# Solved mutants of a nanobody against a DUF4326 domain-containing protein

The target is a DUF4326 domain-containing protein, and the binder is a nanobody, numbered sequentially along the chain shown.

Target sequence: MTKPVRLRLSRRAGFDLQAHSRQVNGLEAVNVARPGVWGNPFIVGKDGDRAYCVDLYKALLAGMIPLGKSVRHGELLAARLRVIAGIDRLRGKNLACWCALDGKPCHAEVLLDIANRPICEEVES

Starting nanobody: QVQLQESGGGLVQAGGSLRLSCAASGRTSSILEMGWFRQAPGKEREFVAAILWRYGTTNYADSVKGRFTISRDNAKNTVYLQMNSLKPEDTAVYYCAALVLLGPFGAAEYWGQGTQVTVSS

Here is the predicted structure of the unmutated complex.
């Protein structure tokens, strides 16, 4: 089976995400950048550096509201619930964001991992 | 996997100061954040202060801003809560908490046993 990958969005004139995605590996793509349901609610420079904001996003999607964000509890819970409600629609699709393809942490890779978990493990849990 | 031990509680007069400590032990390398919560008799546990472990960014409840300061010593895996200008309404059991990333899909909260702070008028 073709493995979904993370893609980078481009501002170049004529860039077509779906055409790019199909050229890469034949899969459809979803834009998971801000703004939107898939965006990381933790802001680089405000909540930490990029790696830390991605780690907070992992914790959030695993069900834990960060301790110092308790005043944002409703906002963060809602963001998590929207992801959970839609995560199956990301399965088998490439995920695109603005982050460089440089091996550094990216929230799109968190979503890619969660959306494409093996079915047997999901059923057993 | 992470154990938390609070210390430094006690009895203090209104206007006084106390310093709480919380030492983390066990698998501490994946701690993302540590903080303090408190629970007064008959009330729900409430947030007091937290600190992001790597960068030291702090958050405070409005009721303690300007009076309490959270700090950390990464080498000792310890957070501190300096409590100044204490008021009777600060009387509570103070709990240390840690948010730990367990892997790509897991996270957990760990809690200490609590330390009593009593502020007499």
């Amino acid at each position: 089976m073709t493995k979904p990958v993370r893609l980078r969005l481009s501002r170049r004139a004529g860039f077509d995400l779906q055409a790019h995605s199909r050229q890469v590996n034949g899969l459809e793509a979803v834009n998971v950048a801000r703004p939107g349901v898939w965006g990381n609610p933790f802001i680089v420079g405000k909540d930490g550096d990029r790696a830390y904001c991605v780690d907070l996003y992992k914790a959030l999607l695993a069900g834990m509201i960060p301790l110092g964000k308790s005043v944002r509890h409703g906002e963060l819970l809602a963001a998590r619930l929207r992801v959970i409600a839609g995560i199956d629609r990301l399965r088998g699709k490439n995920l695109a964001c603005w982050c460089a393809l440089d091996g550094k942490p990216c929230h799109a890779e968190v979503l890619l991992d969660i959306a494409n978990r093996p079915i047997c493990e999901e059923v057993e849990s | 996997q992470v154990q938390l031990q609070e210390s430094g509680g006690g009895l203090v007069q209104a206007g006084g100061s106390l310093r709480l400590s919380c030492a983390a032990s066990g698998r501490t390398s994946s701690i993302l954040e540590m903080g303090w919560f408190r629970q007064a008799p008959g009330k729900e546990r409430e947030f007091v202060a937290a600190i992001l472990w790597r960068y030291g960014t702090t958050n405070y409840a409005d009721s303690v801003k300007g009076r309490f300061t959270i700090s950390r010593d990464n080498a000792k895996n310890t957070v501190y809560l300096q409590m100044n200008s204490l008021k009777p309404e600060d009387t509570a059991v103070y709990y240390c908490a840690a948010l730990v990333l367990l892997g790509p899909f897991g996270a957990a909260e760990y809690w200490g046993q609590g330390t009593q702070v009593t502020v007499s008028s």

Structures and binding effects alike are computed here; none has been measured.

## Mutant 1: F105L

Problem. Phe105 sits in CDR3, the nanobody's third binding loop. What happens when leucine replaces this aromatic side chain?

Solution. The predicted effect is close to neutral, so the starting design remains the current lead. Phe105 packs against the target's Asp113, Ile114 and Arg117. Leu105 keeps Ile114 and Arg117 but loses Asp113. A likely reason for the small change is that both side chains are non-polar, and leucine still covers most of the same patch.

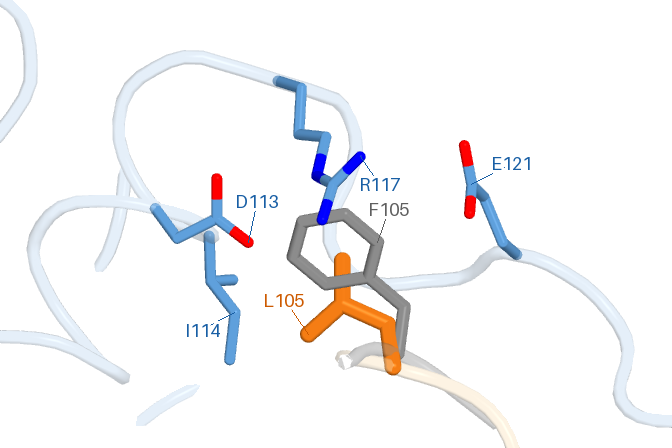
F105L in close-up, with the old side chain gray, the new one orange, and target residues Asp113, Ile114, Arg117 and Glu121 blue. Dashes in these pictures mark polar contacts in a single prediction; the description keeps to bonds found in a majority of the models.

## Mutant 2: E33D/L101K/F105V

Problem. Three substitutions arrive together: E33D in CDR1, and L101K and F105V in CDR3. How does the current lead respond?

Solution. Predicted affinity is far lower, and the lead is unchanged. Before the substitutions, Glu33 packs on the target's Pro66 and Leu67 and its side chain hydrogen-bonds to the backbone of Leu67 and Gly68. Leu101 packs on Asp55, and Phe105 covers Asp113, Ile114 and Arg117. The model of the mutant gives no dependable placement for any of the three replacements. Because they came as a set, the loss cannot be assigned to one of them.

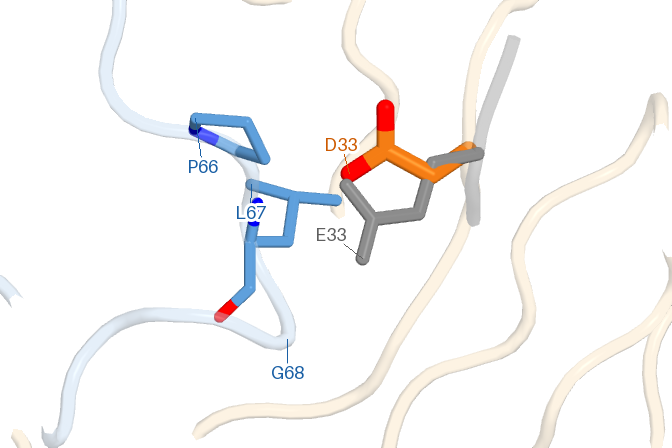
E33D from this mutant, laid onto the earlier design's pose, with target residues Pro66, Leu67 and Gly68.

## Mutant 3: E33D

Problem. Now E33D stands alone in the current lead. Aspartate keeps the negative charge of glutamate but is one carbon shorter. Does that matter?

Solution. It matters a great deal: the predicted effect is strongly negative, and the lead stays. Glu33 had combined packing on the target's Pro66 and Leu67 with side-chain hydrogen bonds to the backbone of Leu67 and Gly68. Asp33 has no reliable position in the model. Since the charge is retained, the shorter reach is the probable cause. This substitution alone is enough to produce a large loss.

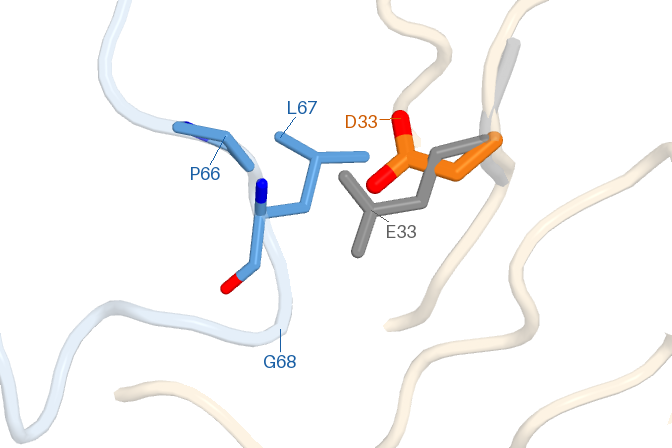
E33D laid onto the earlier design's pose, with target residues Pro66, Leu67 and Gly68.

## Mutant 4: L101N

Problem. Leu101 lies in CDR3. Asparagine is of similar size but polar. Can it take leucine's place?

Solution. Predicted affinity is far lower, so L101N is not carried forward. Leu101 packs on the target's Asp55, whereas Asn101 cannot be placed with confidence. Similar size with different polarity suggests that this position needs a non-polar side chain, even though its listed neighbour is acidic.

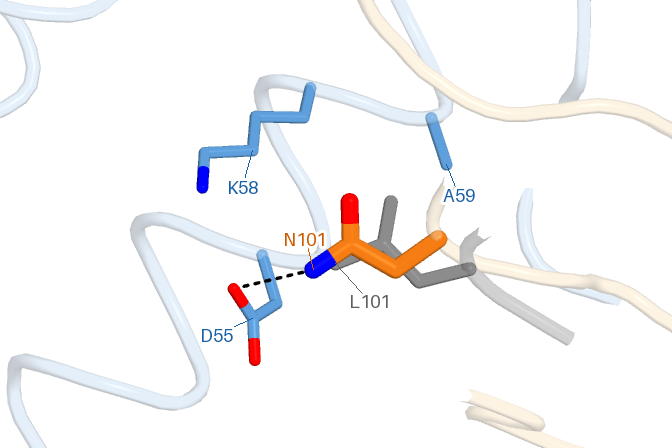
L101N in close-up, with target residues Asp55, Lys58 and Ala59.

## Mutant 5: L99S

Problem. Two positions earlier in CDR3 is Leu99. What does the small, polar side chain of serine do there?

Solution. The predicted effect is heavily negative, and the current lead stands. Leu99 packs on Met64, Pro66 and Leu67, a non-polar stretch of target loop. For Ser99 the model offers no trustworthy contacts. Serine probably has too little non-polar surface to fill leucine's place.

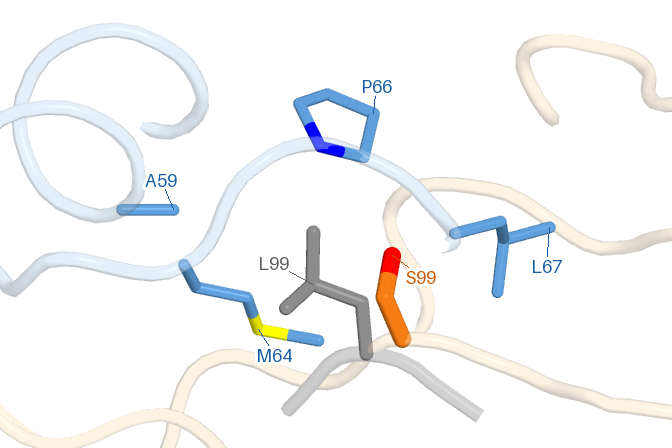
L99S in close-up, with target residues Ala59, Met64, Pro66 and Leu67.

## Mutant 6: G106A

Problem. Gly106, also in CDR3, has no side chain. Does adding a single methyl group change anything?

Solution. Hardly: predicted affinity is about the same, and the lead is retained. Gly106 only grazes the target's Ala62, and so does Ala106. With so little contact before or after, a near-neutral result is unsurprising.

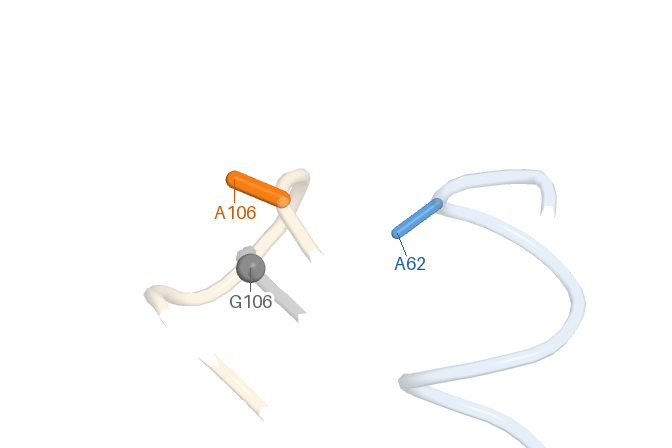
G106A in close-up, with target residue Ala62.

## Mutant 7: L101W

Problem. At position 101 in CDR3, tryptophan offers a much larger, aromatic surface than leucine. Is bigger better?

Solution. No: predicted affinity falls far below that of the current lead, which is kept. Leu101's packing on the target's Asp55 gives way to a Trp101 with no firm placement. Tryptophan is largely non-polar, so bulk is the likelier fault here. Together with L101N, this points to a site that wants a side chain both non-polar and moderate in size.

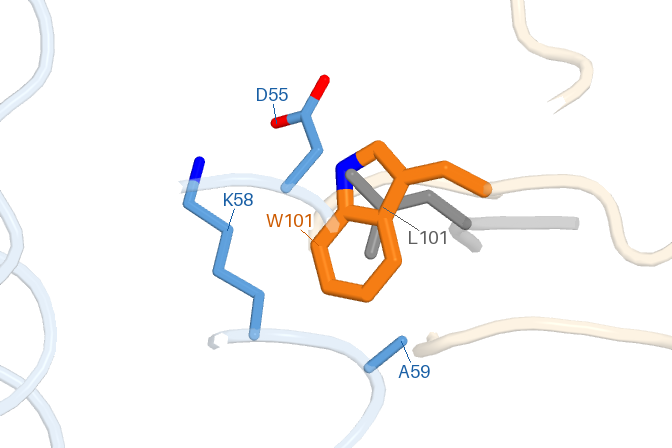
L101W in close-up, with target residues Asp55, Lys58 and Ala59.

## Mutant 8: E109Y

Problem. Glu109 sits near the end of CDR3. Tyrosine removes its charge and adds an aromatic ring with a hydroxyl. What follows?

Solution. The predicted effect is positive, and E109Y becomes the current lead. Glu109 packs on the target's Met64 and Leu67. Tyr109 keeps both, adds Ile65, and its side chain hydrogen-bonds to the backbone of Ile65. Elsewhere, the nanobody's Leu99 loses its packing on Leu67. An aromatic ring probably suits these non-polar neighbours better than a charged group.

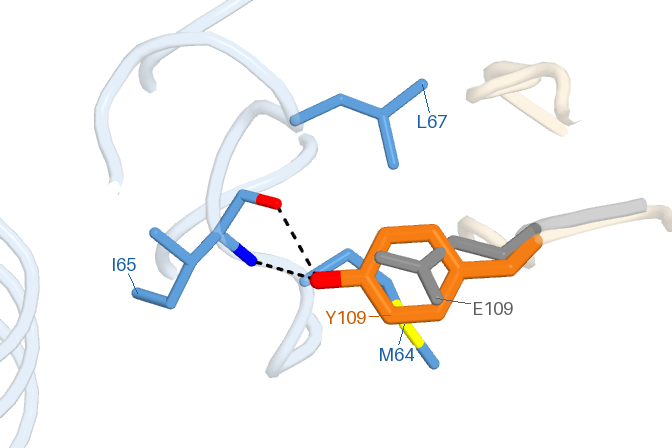
E109Y in close-up, with target residues Met64, Ile65 and Leu67.

## Mutant 9: L52M

Problem. Leu52 is in CDR2. Methionine is also non-polar, but longer and more flexible. How does the lead carrying Tyr109 respond?

Solution. Predicted affinity is higher again, and L52M joins the lead. Leu52 packs only on the target's Tyr52; Met52 reaches Tyr52, Leu56 and Pro66. The nanobody's Asn59 loses a side-chain hydrogen bond to the backbone of Gly68, a cost that the gain appears to outweigh. Methionine's extra length is a reasonable explanation for the wider contact.

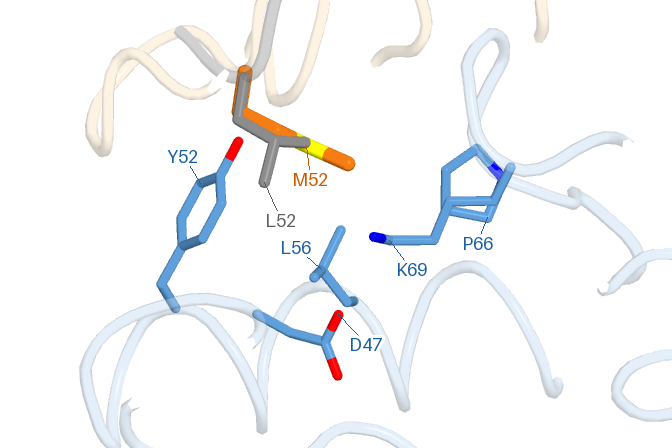
L52M in close-up, with target residues Asp47, Tyr52, Leu56, Pro66 and Lys69.

## Mutant 10: R54Y/F105L/G106Y

Problem. Three substitutions enter the current lead together: R54Y in CDR2, with F105L and G106Y in CDR3. What is their joint effect?

Solution. The joint predicted effect is positive, and all three are carried forward. Arg54 packs on the target's Tyr52 and forms a salt bridge with Asp55. Tyr54 gives up that bridge but packs on Gly48, Asp49 and Tyr52 and hydrogen-bonds to Asp49. Leu105 retains only Ile114 of Phe105's contacts, while Tyr106, like Gly106, merely grazes Ala62. The nanobody's Tyr55 moves its packing from Tyr52 to Gly45 and Lys46. The new contacts at Tyr54 are the clearest gain, but no single substitution can claim the credit.

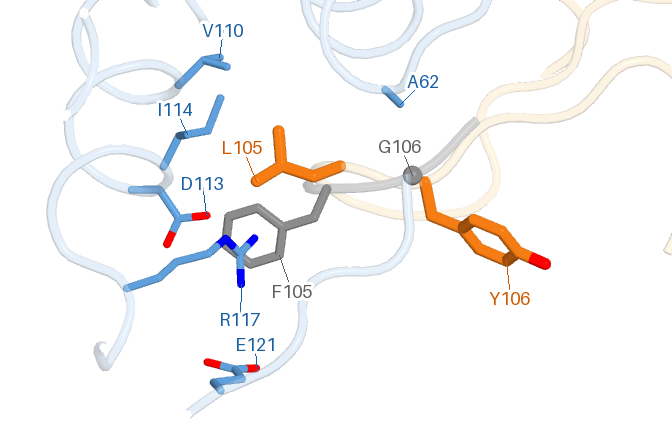
F105L and G106Y in close-up, with target residues Ala62, Val110, Asp113, Ile114, Arg117 and Glu121.

## Mutant 11: Y55W

Problem. Tyr55, in CDR2, is exchanged for tryptophan, a larger aromatic without the hydroxyl. Does the current lead gain from it?

Solution. Predicted affinity is far lower, so Tyr55 stays. It packs along the target's Gly45, Lys46, Asp47 and Gly48, whereas Trp55 touches only Gly45 and Gly48. The nanobody's Leu101 also loses its packing on Ala59. Tryptophan's different size and shape may fit this loop poorly.

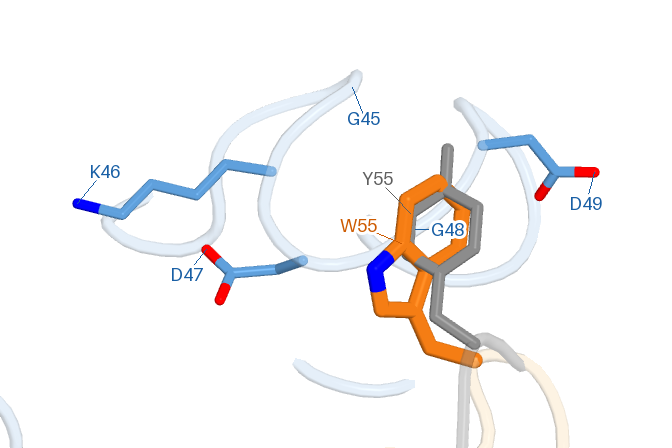
Y55W in close-up, with target residues Gly45, Lys46, Asp47, Gly48 and Asp49.

## Mutant 12: L32F

Problem. Leu32 belongs to CDR1. What if a bulkier phenylalanine takes its place?

Solution. The predicted effect is sharply negative, and the lead does not change. Leu32 packs on the target's Tyr52, Asp55 and Leu56, while its backbone hydrogen-bonds to Tyr52. The model finds no secure position for Phe32. Both residues are non-polar, so the added aromatic bulk is the probable difficulty.

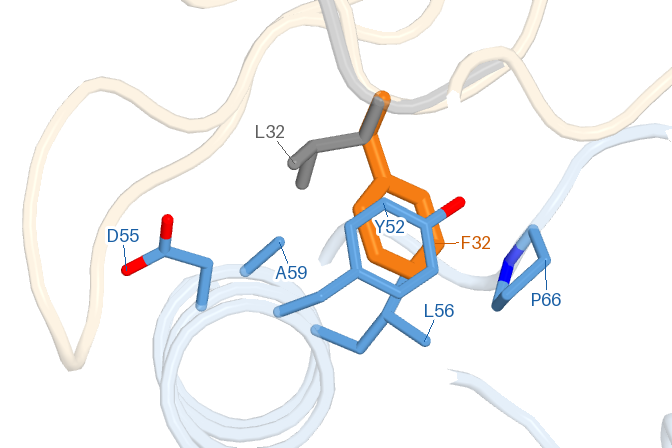
L32F laid onto the earlier design's pose, with target residues Tyr52, Asp55, Leu56, Ala59 and Pro66.

## Mutant 13: L32M

Problem. Methionine is non-polar and unbranched, a gentler change at position 32 than phenylalanine. Is it accepted?

Solution. It is not: predicted affinity is again far lower than the lead's. Met32 packs only on the target's Asp55, losing Tyr52, Leu56 and the backbone hydrogen bond. The nanobody's Trp53 loses its own backbone bond to Tyr52, and Tyr54 loses Gly48 and Asp49. Leu105 gains Leu61, which is little compensation. Position 32 seems sensitive to side-chain shape as well as polarity.

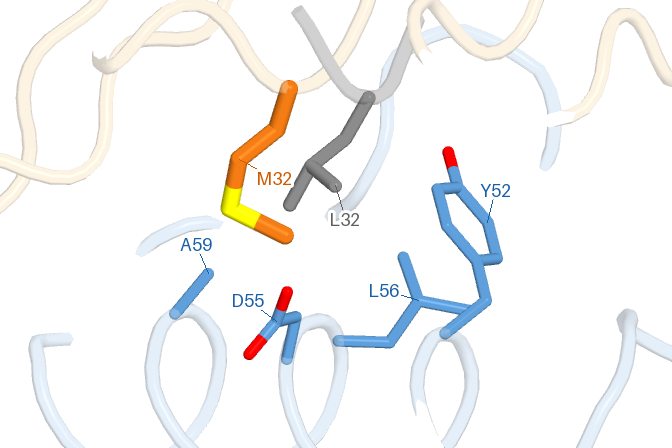
L32M in close-up, with target residues Tyr52, Asp55, Leu56 and Ala59.

## Mutant 14: Y54H

Problem. Tyr54 in CDR2 becomes histidine, a smaller and more polar ring. Can it do the same work?

Solution. The predicted effect is strongly negative, and Tyr54 is retained. Its packing on the target's Gly48, Asp49 and Tyr52 disappears, as does its hydrogen bond to Asp49; His54 holds no lasting contact. Neighbouring Tyr55 also loses Gly45, Lys46 and Asp47. Histidine's smaller ring probably provides too little surface here.

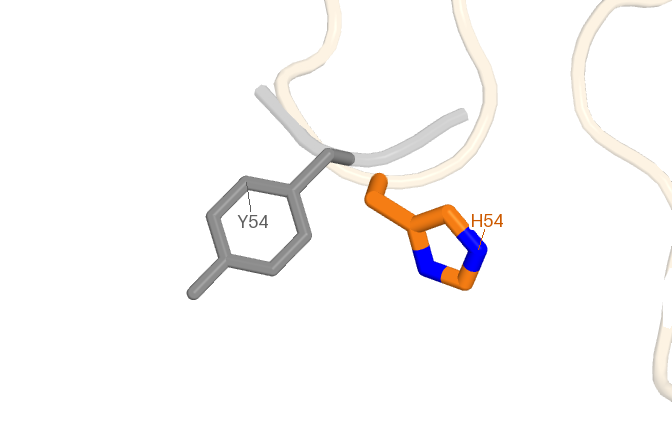
Y54H, with the old binder laid onto the new pose; no target residue is close enough to be drawn.

## Mutant 15: M52F

Problem. Position 52 in CDR2 now holds methionine. Would a rigid aromatic ring, phenylalanine, serve as well?

Solution. Predicted affinity drops far below the lead's, so Met52 remains. It packs on the target's Tyr52, Leu56, Pro66 and Lys69, and Phe52 has no dependable pose to replace those contacts. Both side chains are non-polar, which makes methionine's flexibility the likely advantage.

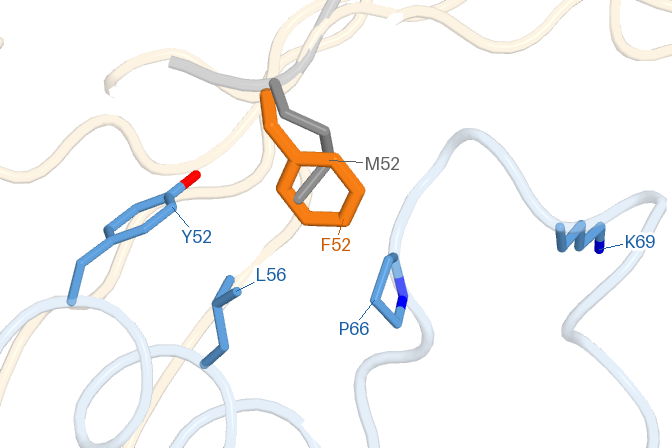
M52F in close-up, with target residues Tyr52, Leu56, Pro66 and Lys69.

## Mutant 16: E33W

Problem. Glu33 in CDR1 is replaced by tryptophan, trading a charge for a large aromatic surface. What is the result?

Solution. The predicted effect is negative by a wide margin, and Glu33 stays in the lead. Its packing on the target's Pro66 and Leu67, and its side-chain hydrogen bonds to the backbone of Leu67 and Gly68, have no reliable substitute in the model. Tryptophan lacks the carboxylate, which is probably what counts most here.

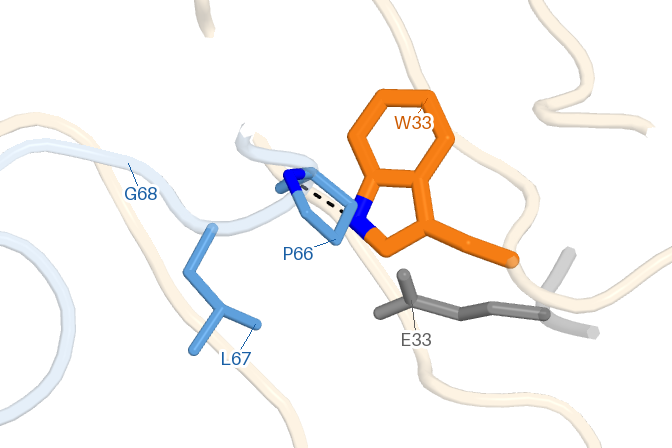
E33W in close-up, with target residues Pro66, Leu67 and Gly68.

## Mutant 17: Y55H

Problem. At position 55 in CDR2, histidine is smaller than tyrosine, where tryptophan was larger. Does the smaller ring fit?

Solution. Predicted affinity is far lower here too, and the lead is untouched. His55 keeps only Gly48 of the four target residues that Tyr55 covers, losing Gly45, Lys46 and Asp47. Leu32 and Met52 both lose the target's Leu56, and Trp53 loses its backbone bond to Tyr52. The smaller ring probably covers too little of the loop.

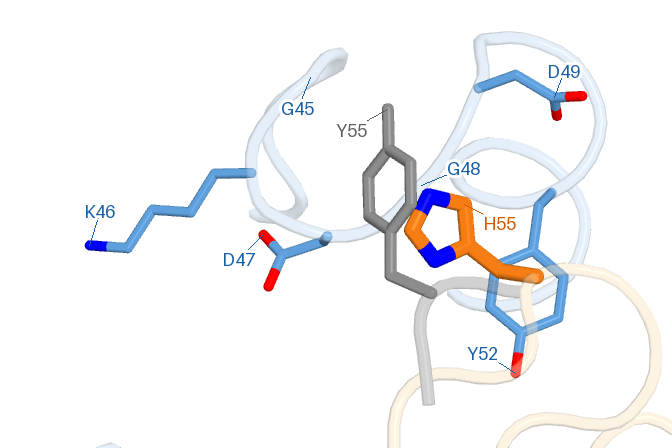
Y55H in close-up, with target residues Gly45, Lys46, Asp47, Gly48, Asp49 and Tyr52.

## Mutant 18: L32M/Y54R/Y55W

Problem. L32M in CDR1 is combined with Y54R and Y55W in CDR2. Does the combination behave differently from its parts?

Solution. The predicted effect is still strongly negative, and the lead holds. Met32 now keeps all of Leu32's contacts, including the backbone bond to the target's Tyr52. Arg54 retains only Tyr52, losing Gly48, Asp49 and the hydrogen bond. Trp55 packs on Gly48, Asp49 and Tyr52, and Leu99 gains Pro66. These contacts do not fully explain so large a loss. L32M and Y55W each fail alone, but Y54R has no separate test in this lead.

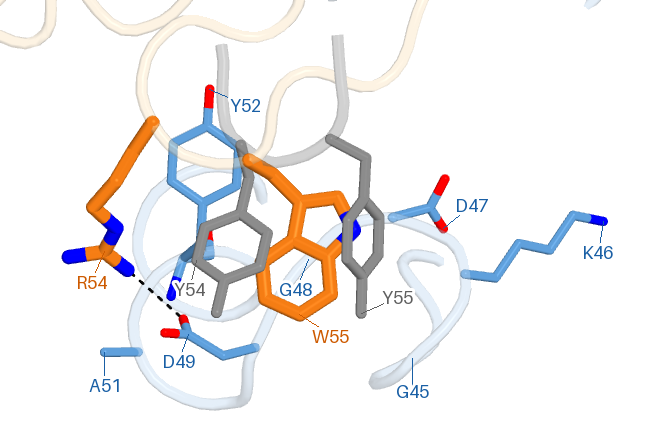
Y55W and Y54R in close-up, with target residues Gly45, Lys46, Asp47, Gly48, Asp49, Ala51 and Tyr52.

## The resulting design

The best design overall is the lead from mutant 10, which carries L52M, R54Y, F105L, G106Y and E109Y. Its predicted affinity is far higher than that of the starting nanobody.

Final nanobody: QVQLQESGGGLVQAGGSLRLSCAASGRTSSILEMGWFRQAPGKEREFVAAIMWYYGTTNYADSVKGRFTISRDNAKNTVYLQMNSLKPEDTAVYYCAALVLLGPLYAAYYWGQGTQVTVSS

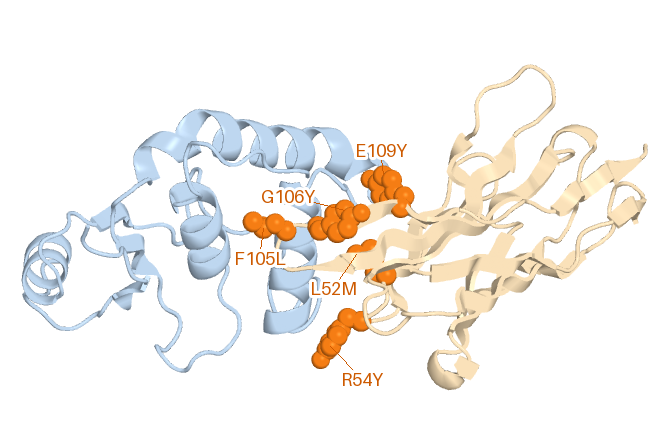
The whole final complex, target pale blue and binder pale orange, with the side chains that differ from the start as orange spheres.

## What this target wants from a binder

The predictions favor a mostly non-polar surface with a few well-placed polar groups. Against the target's 64–68 loop, they favor glutamate at 33, leucine rather than serine at 99, and tyrosine at 109. Shortening Glu33 or replacing it with tryptophan is best avoided.

Around the target's Tyr52, Asp55 and Leu56, leucine at 32 and a flexible methionine at 52 do best. Leu101 belongs to the same region, where asparagine and tryptophan both fail. Phenylalanine is unwelcome at 32 and 52.

Along the 45–49 loop, tyrosine is favored at 55 over both tryptophan and histidine. Tyrosine also looks good at 54, where histidine fails, though its gain over arginine was seen only alongside other changes.

Positions 105 and 106 appear more forgiving: F105L and G106A were each nearly neutral alone. Tyr106 was tried only in company, so its own value remains open.